Target, the bacterial flagellar protein FlbD: MVELTRIDGTRFYLNSDLIEVIEANHDTHITLTNGHRYICSEPPEVIVERIAEFRRKSTGFVVRRAS

Starting binder, a nanobody: QLQLVESGGGLVQPGGSLRLSCEASGFIARIAYGYWYRQAPGKQRELVAFIDSRGGGYYADSVKGRFTISRDNAKNTVYLQMNSLRPEDTAIYYCVTLTFGRHRFRQYWGKGTPVTVSS

The predicted pose of the binder on its target:
Amino acid sequence: MVELTRIDGTRFYLNSDLIEVIEANHDTHITLTNGHRYICSEPPEVIVERIAEFRRKSTGFVVRRAS
Amino acid sequence: QLQLVESGGGLVQPGGSLRLSCEASGFIARIAYGYWYRQAPGKQRELVAFIDSRGGGYYADSVKGRFTISRDNAKNTVYLQMNSLRPEDTAIYYCVTLTFGRHRFRQYWGKGTPVTVSS
Repeated sequence: MVELTRIDGTRFYLNSDLIEVIEANHDTHITLTNGHRYICSEPPEVIVERIAEFRRKSTGFVVRRAS
Repeated sequence: QLQLVESGGGLVQPGGSLRLSCEASGFIARIAYGYWYRQAPGKQRELVAFIDSRGGGYYADSVKGRFTISRDNAKNTVYLQMNSLRPEDTAIYYCVTLTFGRHRFRQYWGKGTPVTVSS
């Protein structure tokens, strides 16, 4: 799951496993595998980091590897 | 639309090793993040390992110390080195990548590669 912000400031959740495309076009557009599209205020890089953070938490204990 | 190609699965004895490969051949985009899921018969799919854009690896508790995720950006490939394999590691392993190119991120799923750990 990833939490995002609509242009009007309201929050919503998406299943990040269903995200197919994330692209910037003034605002950020997200296309799901079912073809549904969402617009949010977060830049693509922020969304990608939130997805990564969720996946780190989902694996539980964190082990970092140098290089 | 290109898909990921997984390889390196197969039958192995307990305590053995396998190296799974996940190649995004034909892509002109780079891998931002890579991860491996697995699904055993009758079980839900579970996240096994995750590698970030800087090469940091993250692991489920069940595989820590035994599995290593890595990447080769020149080959556009993500690897999973699986050591000290156990029968409970038997599953279909799916590679998933988030790639960046042409001002967009795209998420791709592989078709899966089976791994069987049995004496």

The site on FlbD combined a strand edge (E20 to E23), the adjoining S16 to I19 stretch, and a helical face from P44 to T59, where nonpolar V48 and A52 lay near R55 and R56. Numbering is sequential along each chain and follows no antibody scheme. All structures and outcomes here were predicted rather than measured, and real binding may differ.

## Mutant 1

The binder changed from Y to L at position 33 in CDR1 and L to I at position 98 in CDR3. Both old residues touched target V48, and the tyrosine also met A52 and hydrogen-bonded to E49. The pair was computed to be strongly favorable and became the working design. Both new side chains reached target I51, and binder D52 gained a salt bridge to target R56. Better nonpolar packing may have helped, though neither mutation was tested alone.

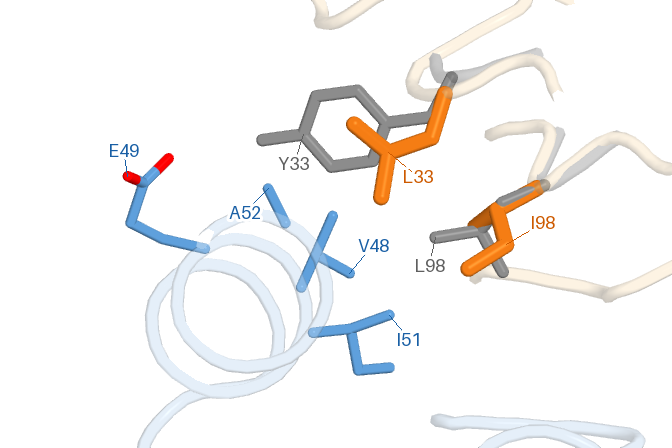
Y to L at position 33 and L to I at position 98 near target V48, E49, I51 and A52, with old side chains gray, new ones orange and target residues blue. These views use one predicted model apiece and draw its polar contacts as dashes; the discussion ignores those that don't recur across predictions.

## Mutant 2

Next came L to W at position 33, F to I at position 105 and Q to L at position 107. The leucine and phenylalanine flanked target V48, while the glutamine hydrogen-bonded to the target backbone at S16, D17 and I19. The result was computed to be strongly unfavorable. No reliable pose emerged, so the loss of glutamine's polar bonds is only a possible cause.

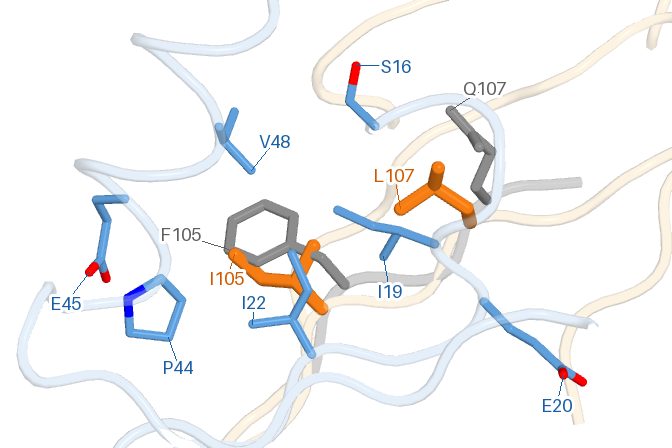
F to I at position 105 and Q to L at position 107, with target S16, I19, P44 and V48.

## Mutant 3

This mutant combined I to E at position 51, R to N at position 104 and Q to Y at position 107. The isoleucine had no lasting target contact, the arginine formed a salt bridge with target E23, and the glutamine held the target backbone. Together they were computed to be very unfavorable. The binder could not be placed with confidence, leaving no contacts to interpret.

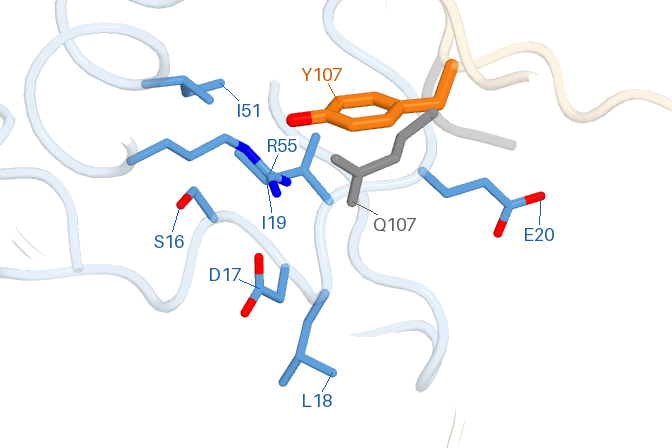
Q to Y at position 107, with target S16 to E20.

## Mutant 4

The mutations were Y to E at position 58, H to E at position 103 and Q to Y at position 107. On the target, the old tyrosine met R56, T59 and V62, the histidine grazed E23, and the glutamine bonded to S16, D17 and I19. The effect was computed to be strongly unfavorable. The binder shifted, and its Y107 kept the bond to target S16 but not those to D17 and I19, suggesting that a ring fitted poorly there.

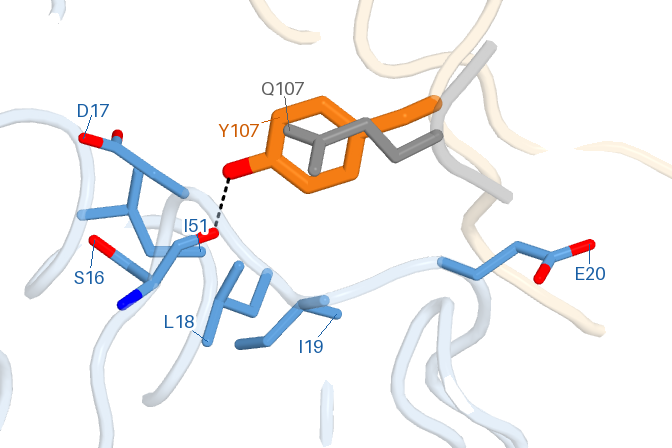
Q to Y at position 107 beside target S16, D17 and I19.

## Mutant 5

L to V at position 33 accompanied R to L at position 104. The old leucine rested on target V48, I51 and A52, and the arginine on V21 and E23. This pair was computed to be highly unfavorable, with no dependable pose. Reduced helix packing or the missing charge opposite target E23 may have contributed.

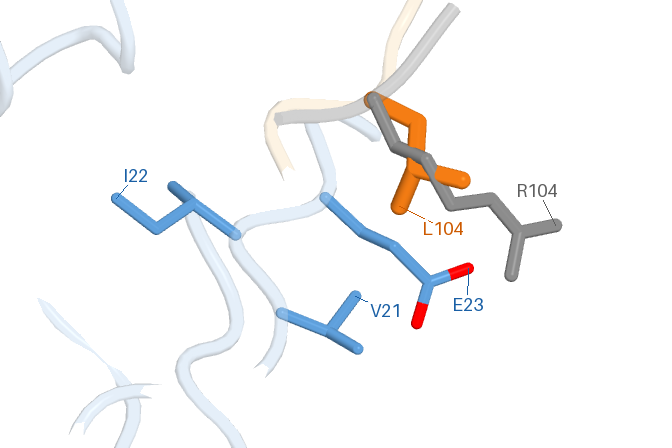
R to L at position 104, with target V21, I22 and E23.

## Mutant 6

Aromatic residues were exchanged: F to W at position 50, Y to F at position 58 and F to W at position 105. The first two had touched target R56, and the last P44, E45 and V48. The exchange was computed to be strongly unfavorable. The larger rings may have crowded the helix, but the pose was too uncertain to tell.

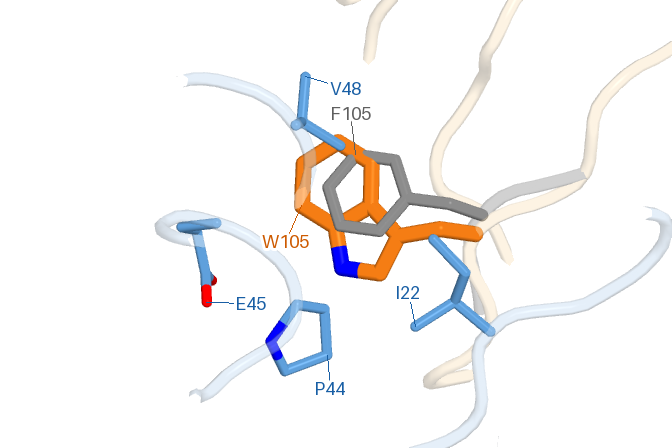
F to W at position 105, with target I22, P44, E45 and V48.

## Mutant 7

This mutant carried F to Q at position 50, Y to W at position 59 and F to Y at position 105. The old residues lay, respectively, against target A52, R55 and R56; V63; and P44, E45 and V48. Computed to be favorable, it replaced mutant 1 as the working design. Binder Q50 retained target R56, binder W59 extended to target R65, and binder Y105 kept its predecessor's contacts. A salt bridge formed between binder R45 and target D17, while that of binder D52 disappeared. The wider reach may have helped, but the credit cannot be divided.

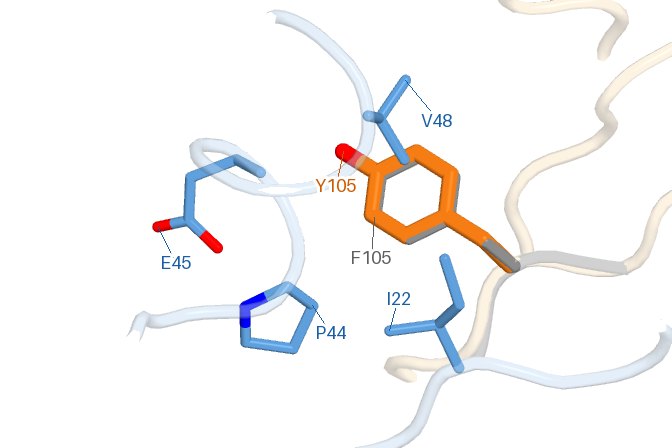
F to Y at position 105, with target I22, P44, E45 and V48.

## Mutant 8

Q to Y at position 50 and Y to W at position 105 replaced residues touching target R56 and the P44 end of the helix, respectively. They were computed to be strongly unfavorable. Binder Y50 gained a hydrogen bond to target R56, while binder W105 lost target E45. These modest differences do not explain so large an effect.

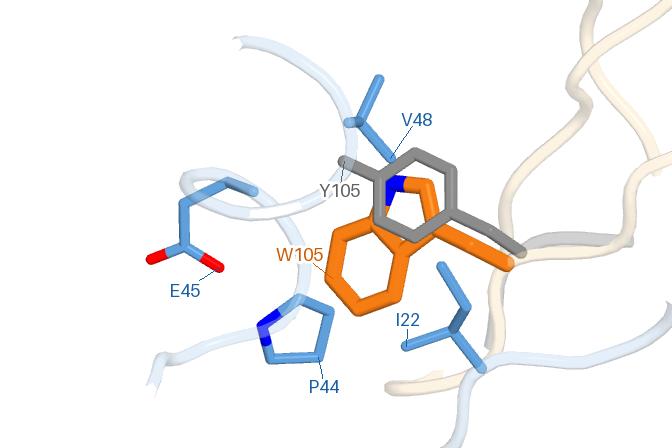
Y to W at position 105 beside target P44, E45 and V48.

## Mutant 9

G to A at position 57 came with I to L at position 98. The glycine shared a backbone hydrogen bond with target R65, and the isoleucine touched V48. The outcome was computed to be unfavorable. Leucine still reached target V48, but alanine lost the backbone bond, perhaps because that geometry relied on glycine's flexibility.

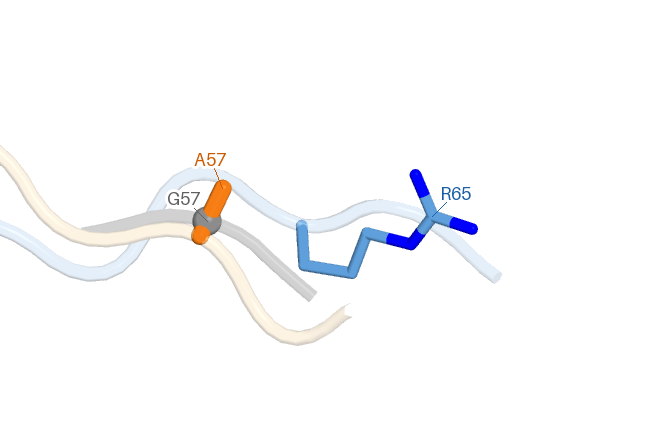
G to A at position 57, with target R65.

## Mutant 10

Here the mutations were Q to F at position 50, G to A at position 57 and Q to L at position 107. The old residues engaged, in order, target R56; R65; and S16, I19, E20 and R55. This set was computed to be unfavorable. Phenylalanine regained its helix contacts and alanine bonded to target R64, but leucine kept only the backbone bond to target E20. Losing the amide's hydrogen bonds at position 107 plausibly outweighed the gains.

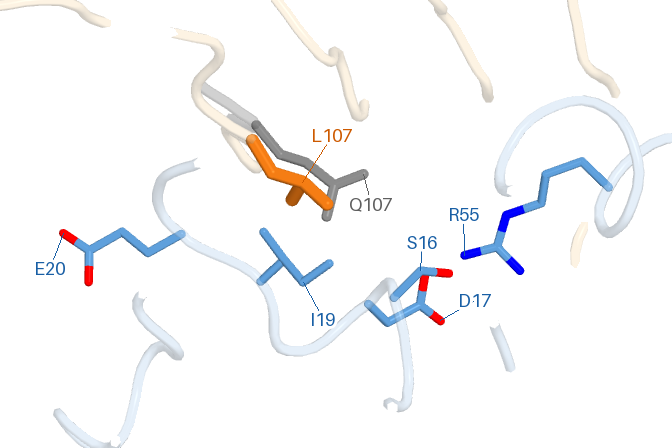
Q to L at position 107, with target S16, I19, E20 and R55.

## Mutant 11

L to Y at position 33 was paired with G to E at position 56. The leucine sat on target V48 and A52, and the glycine brushed R65. The mutant was computed to be favorable and succeeded mutant 7 as the working design. Binder Y33 kept the packing and restored the hydrogen bond to target E49, while binder E56 found no lasting partner. Binder Q50 also gained bonds to target A52 and R56. The added polar bonds may explain the gain, which cautions against crediting mutant 1 to its leucine at position 33.

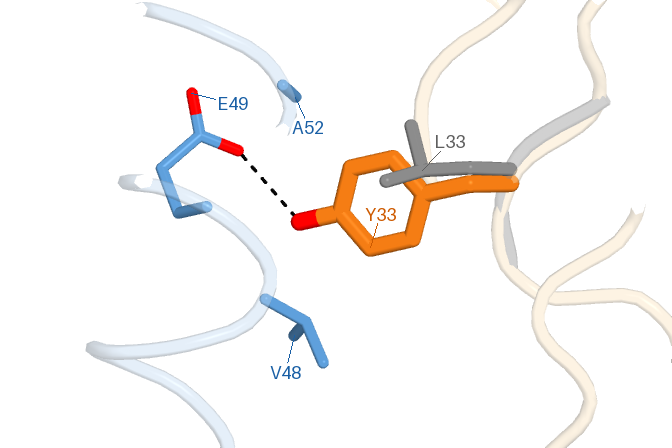
L to Y at position 33, with target V48, E49 and A52.

## Mutant 12

Y to M at position 35 replaced a ring lying on target A52 and R55, and Q to W at position 107 replaced the amide bonded to target S16, I19 and R55. The combination was computed to be very unfavorable. Methionine scarcely reached target R55, and tryptophan lay against I19, E20, I22 and I51. That packing apparently could not make up for the lost ring and hydrogen bonds.

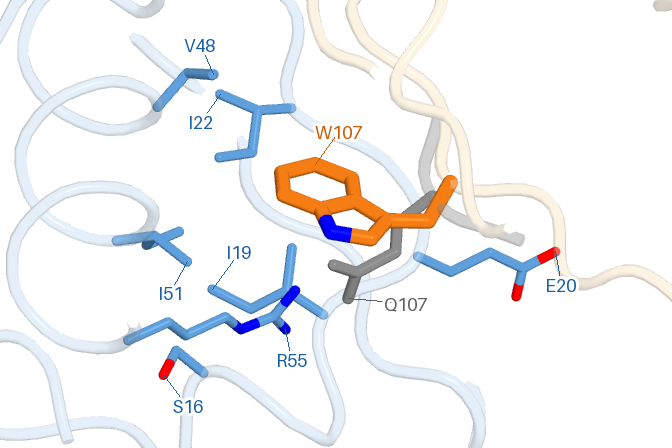
Q to W at position 107, with target I19, E20, I22 and I51.

## Mutant 13

Y to W at position 58 joined Q to Y at position 107. The old tyrosine touched target R56 and R64, and the glutamine linked S16, I19 and R55. This was computed to be strongly unfavorable. Binder W58 kept the same partners, whereas binder Y107 lost the side-chain hydrogen bonds, and binder R45 and W109 let go of target D17. Disruption around position 107 seems the likelier cause.

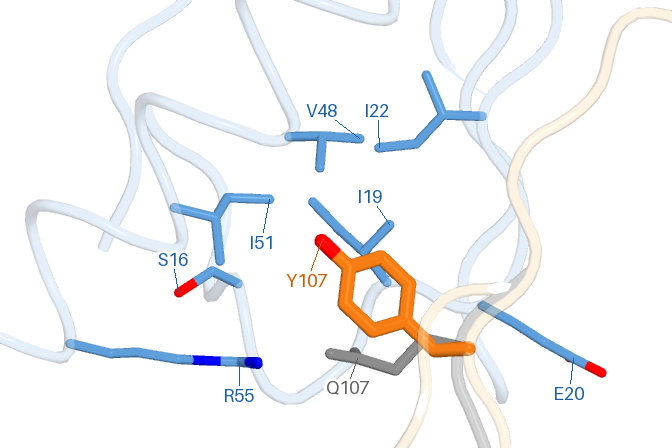
Q to Y at position 107, with target S16, I19, E20 and R55.

## Mutant 14

Y to L at position 58 and Y to W at position 105 altered the rings facing target R56 and R64, and P44, E45 and V48, respectively. The change was computed to be unfavorable. Leucine traded target R64 for F61 and V63, and tryptophan added packing against I22. The contacts offer no clear reason.

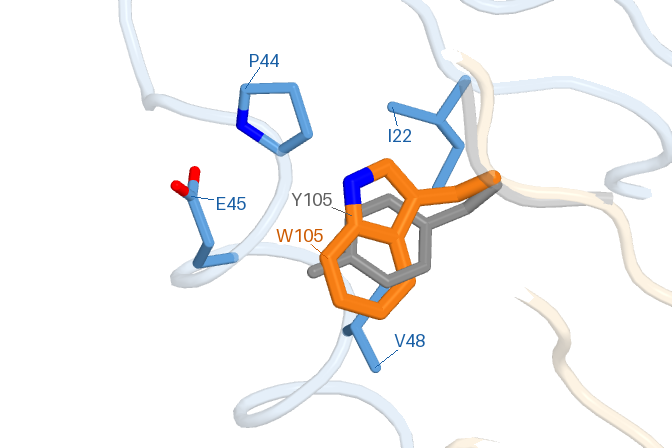
Y to W at position 105, with target I22, P44, E45 and V48.

## Mutant 15

CDR2 received E to D at position 56 and W to Y at position 59. The glutamate had no regular partner, while the tryptophan touched target R65 and shared a backbone bond with V62. The result was computed to be about neutral, and the working design stayed. Both new residues only skimmed the target, suggesting that this edge of the interface tolerated change.

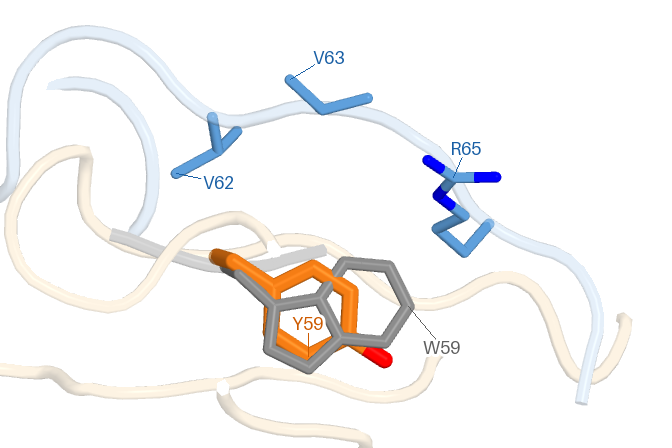
W to Y at position 59, with target V62, V63 and R65.

## Mutant 16

In CDR3, V to Y at position 96 accompanied I to V at position 98. The old valine grazed target R55, and the isoleucine rested on V48. These mutations were computed to be unfavorable. Binder Y96 bonded to target R55 as binder Y37 lost its own bond there, and the shorter valine hardly reached target V48. Either loss could have mattered.

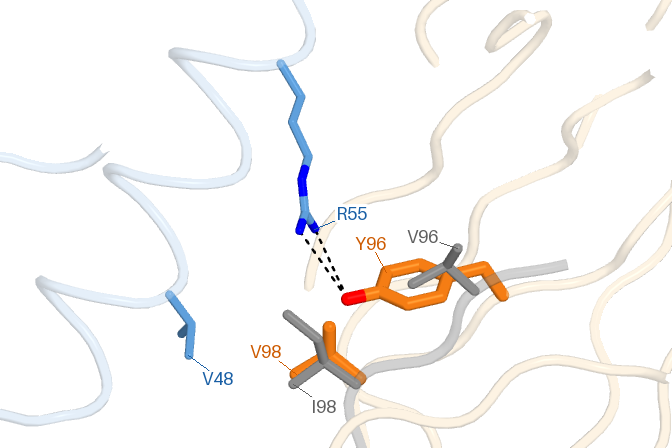
V to Y at position 96 and I to V at position 98, with target V48 and R55.

## Mutant 17

This mutant had Y to R at position 58, V to W at position 96 and Y to F at position 105. The old residues met, in order, target R56 and R64; R55, faintly; and P44, E45 and V48. It was computed to be strongly unfavorable. Arginine brought a positive charge near target R56, tryptophan lay against I51, A52 and R55, and phenylalanine lost E45. Binder Y33 and Y35 also lost helix contacts, so repulsion and crowding are both plausible.

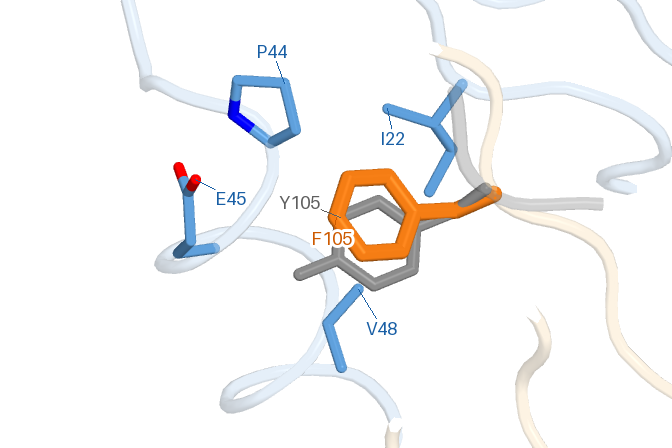
Y to F at position 105, with target I22, P44, E45 and V48.

## What the predictions favored

Mutant 11 was the best overall, computed to be strongly favorable relative to the start, with a confidently predicted interface. It carried Q50, E56, W59, I98 and Y105, with position 33 back to tyrosine.

Final binder: QLQLVESGGGLVQPGGSLRLSCEASGFIARIAYGYWYRQAPGKQRELVAQIDSRGEGYWADSVKGRFTISRDNAKNTVYLQMNSLRPEDTAIYYCVTITFGRHRYRQYWGKGTPVTVSS

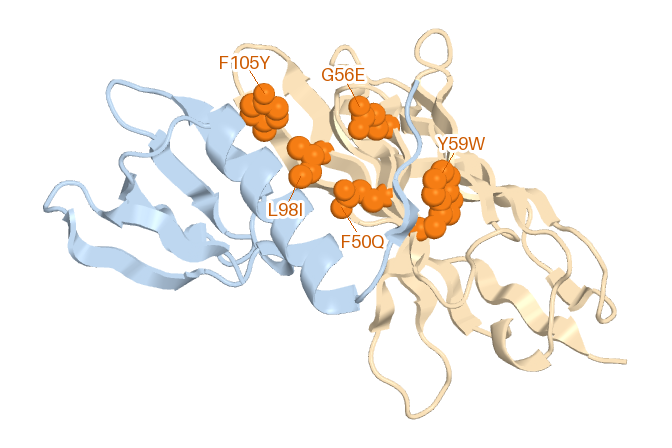
The final complex, with the target pale blue, the binder pale orange and side chains that differ from the start as orange spheres.

The predictions favored a CDR3 whose backbone paired with target E20 and I22, with binder Q107 supplying an amide to target S16, I19 and R55. Every mutant that put leucine or an aromatic ring there fared worse, as did those that removed binder R104 from beside target V21 and E23.

Along the helix, they favored binder Y33, I98 and Y105 around target V48, binder Y35 and Y37 at target R55, and polar binder Q50 and aromatic Y58 at target R56. Binder positions 56 and 59 appeared more forgiving.

They argued against binders with tryptophan at 105, bulky rings at 96, alanine in place of G57, or a charge at 58. Because mutations always came in groups, each of these single-position preferences remains an inference.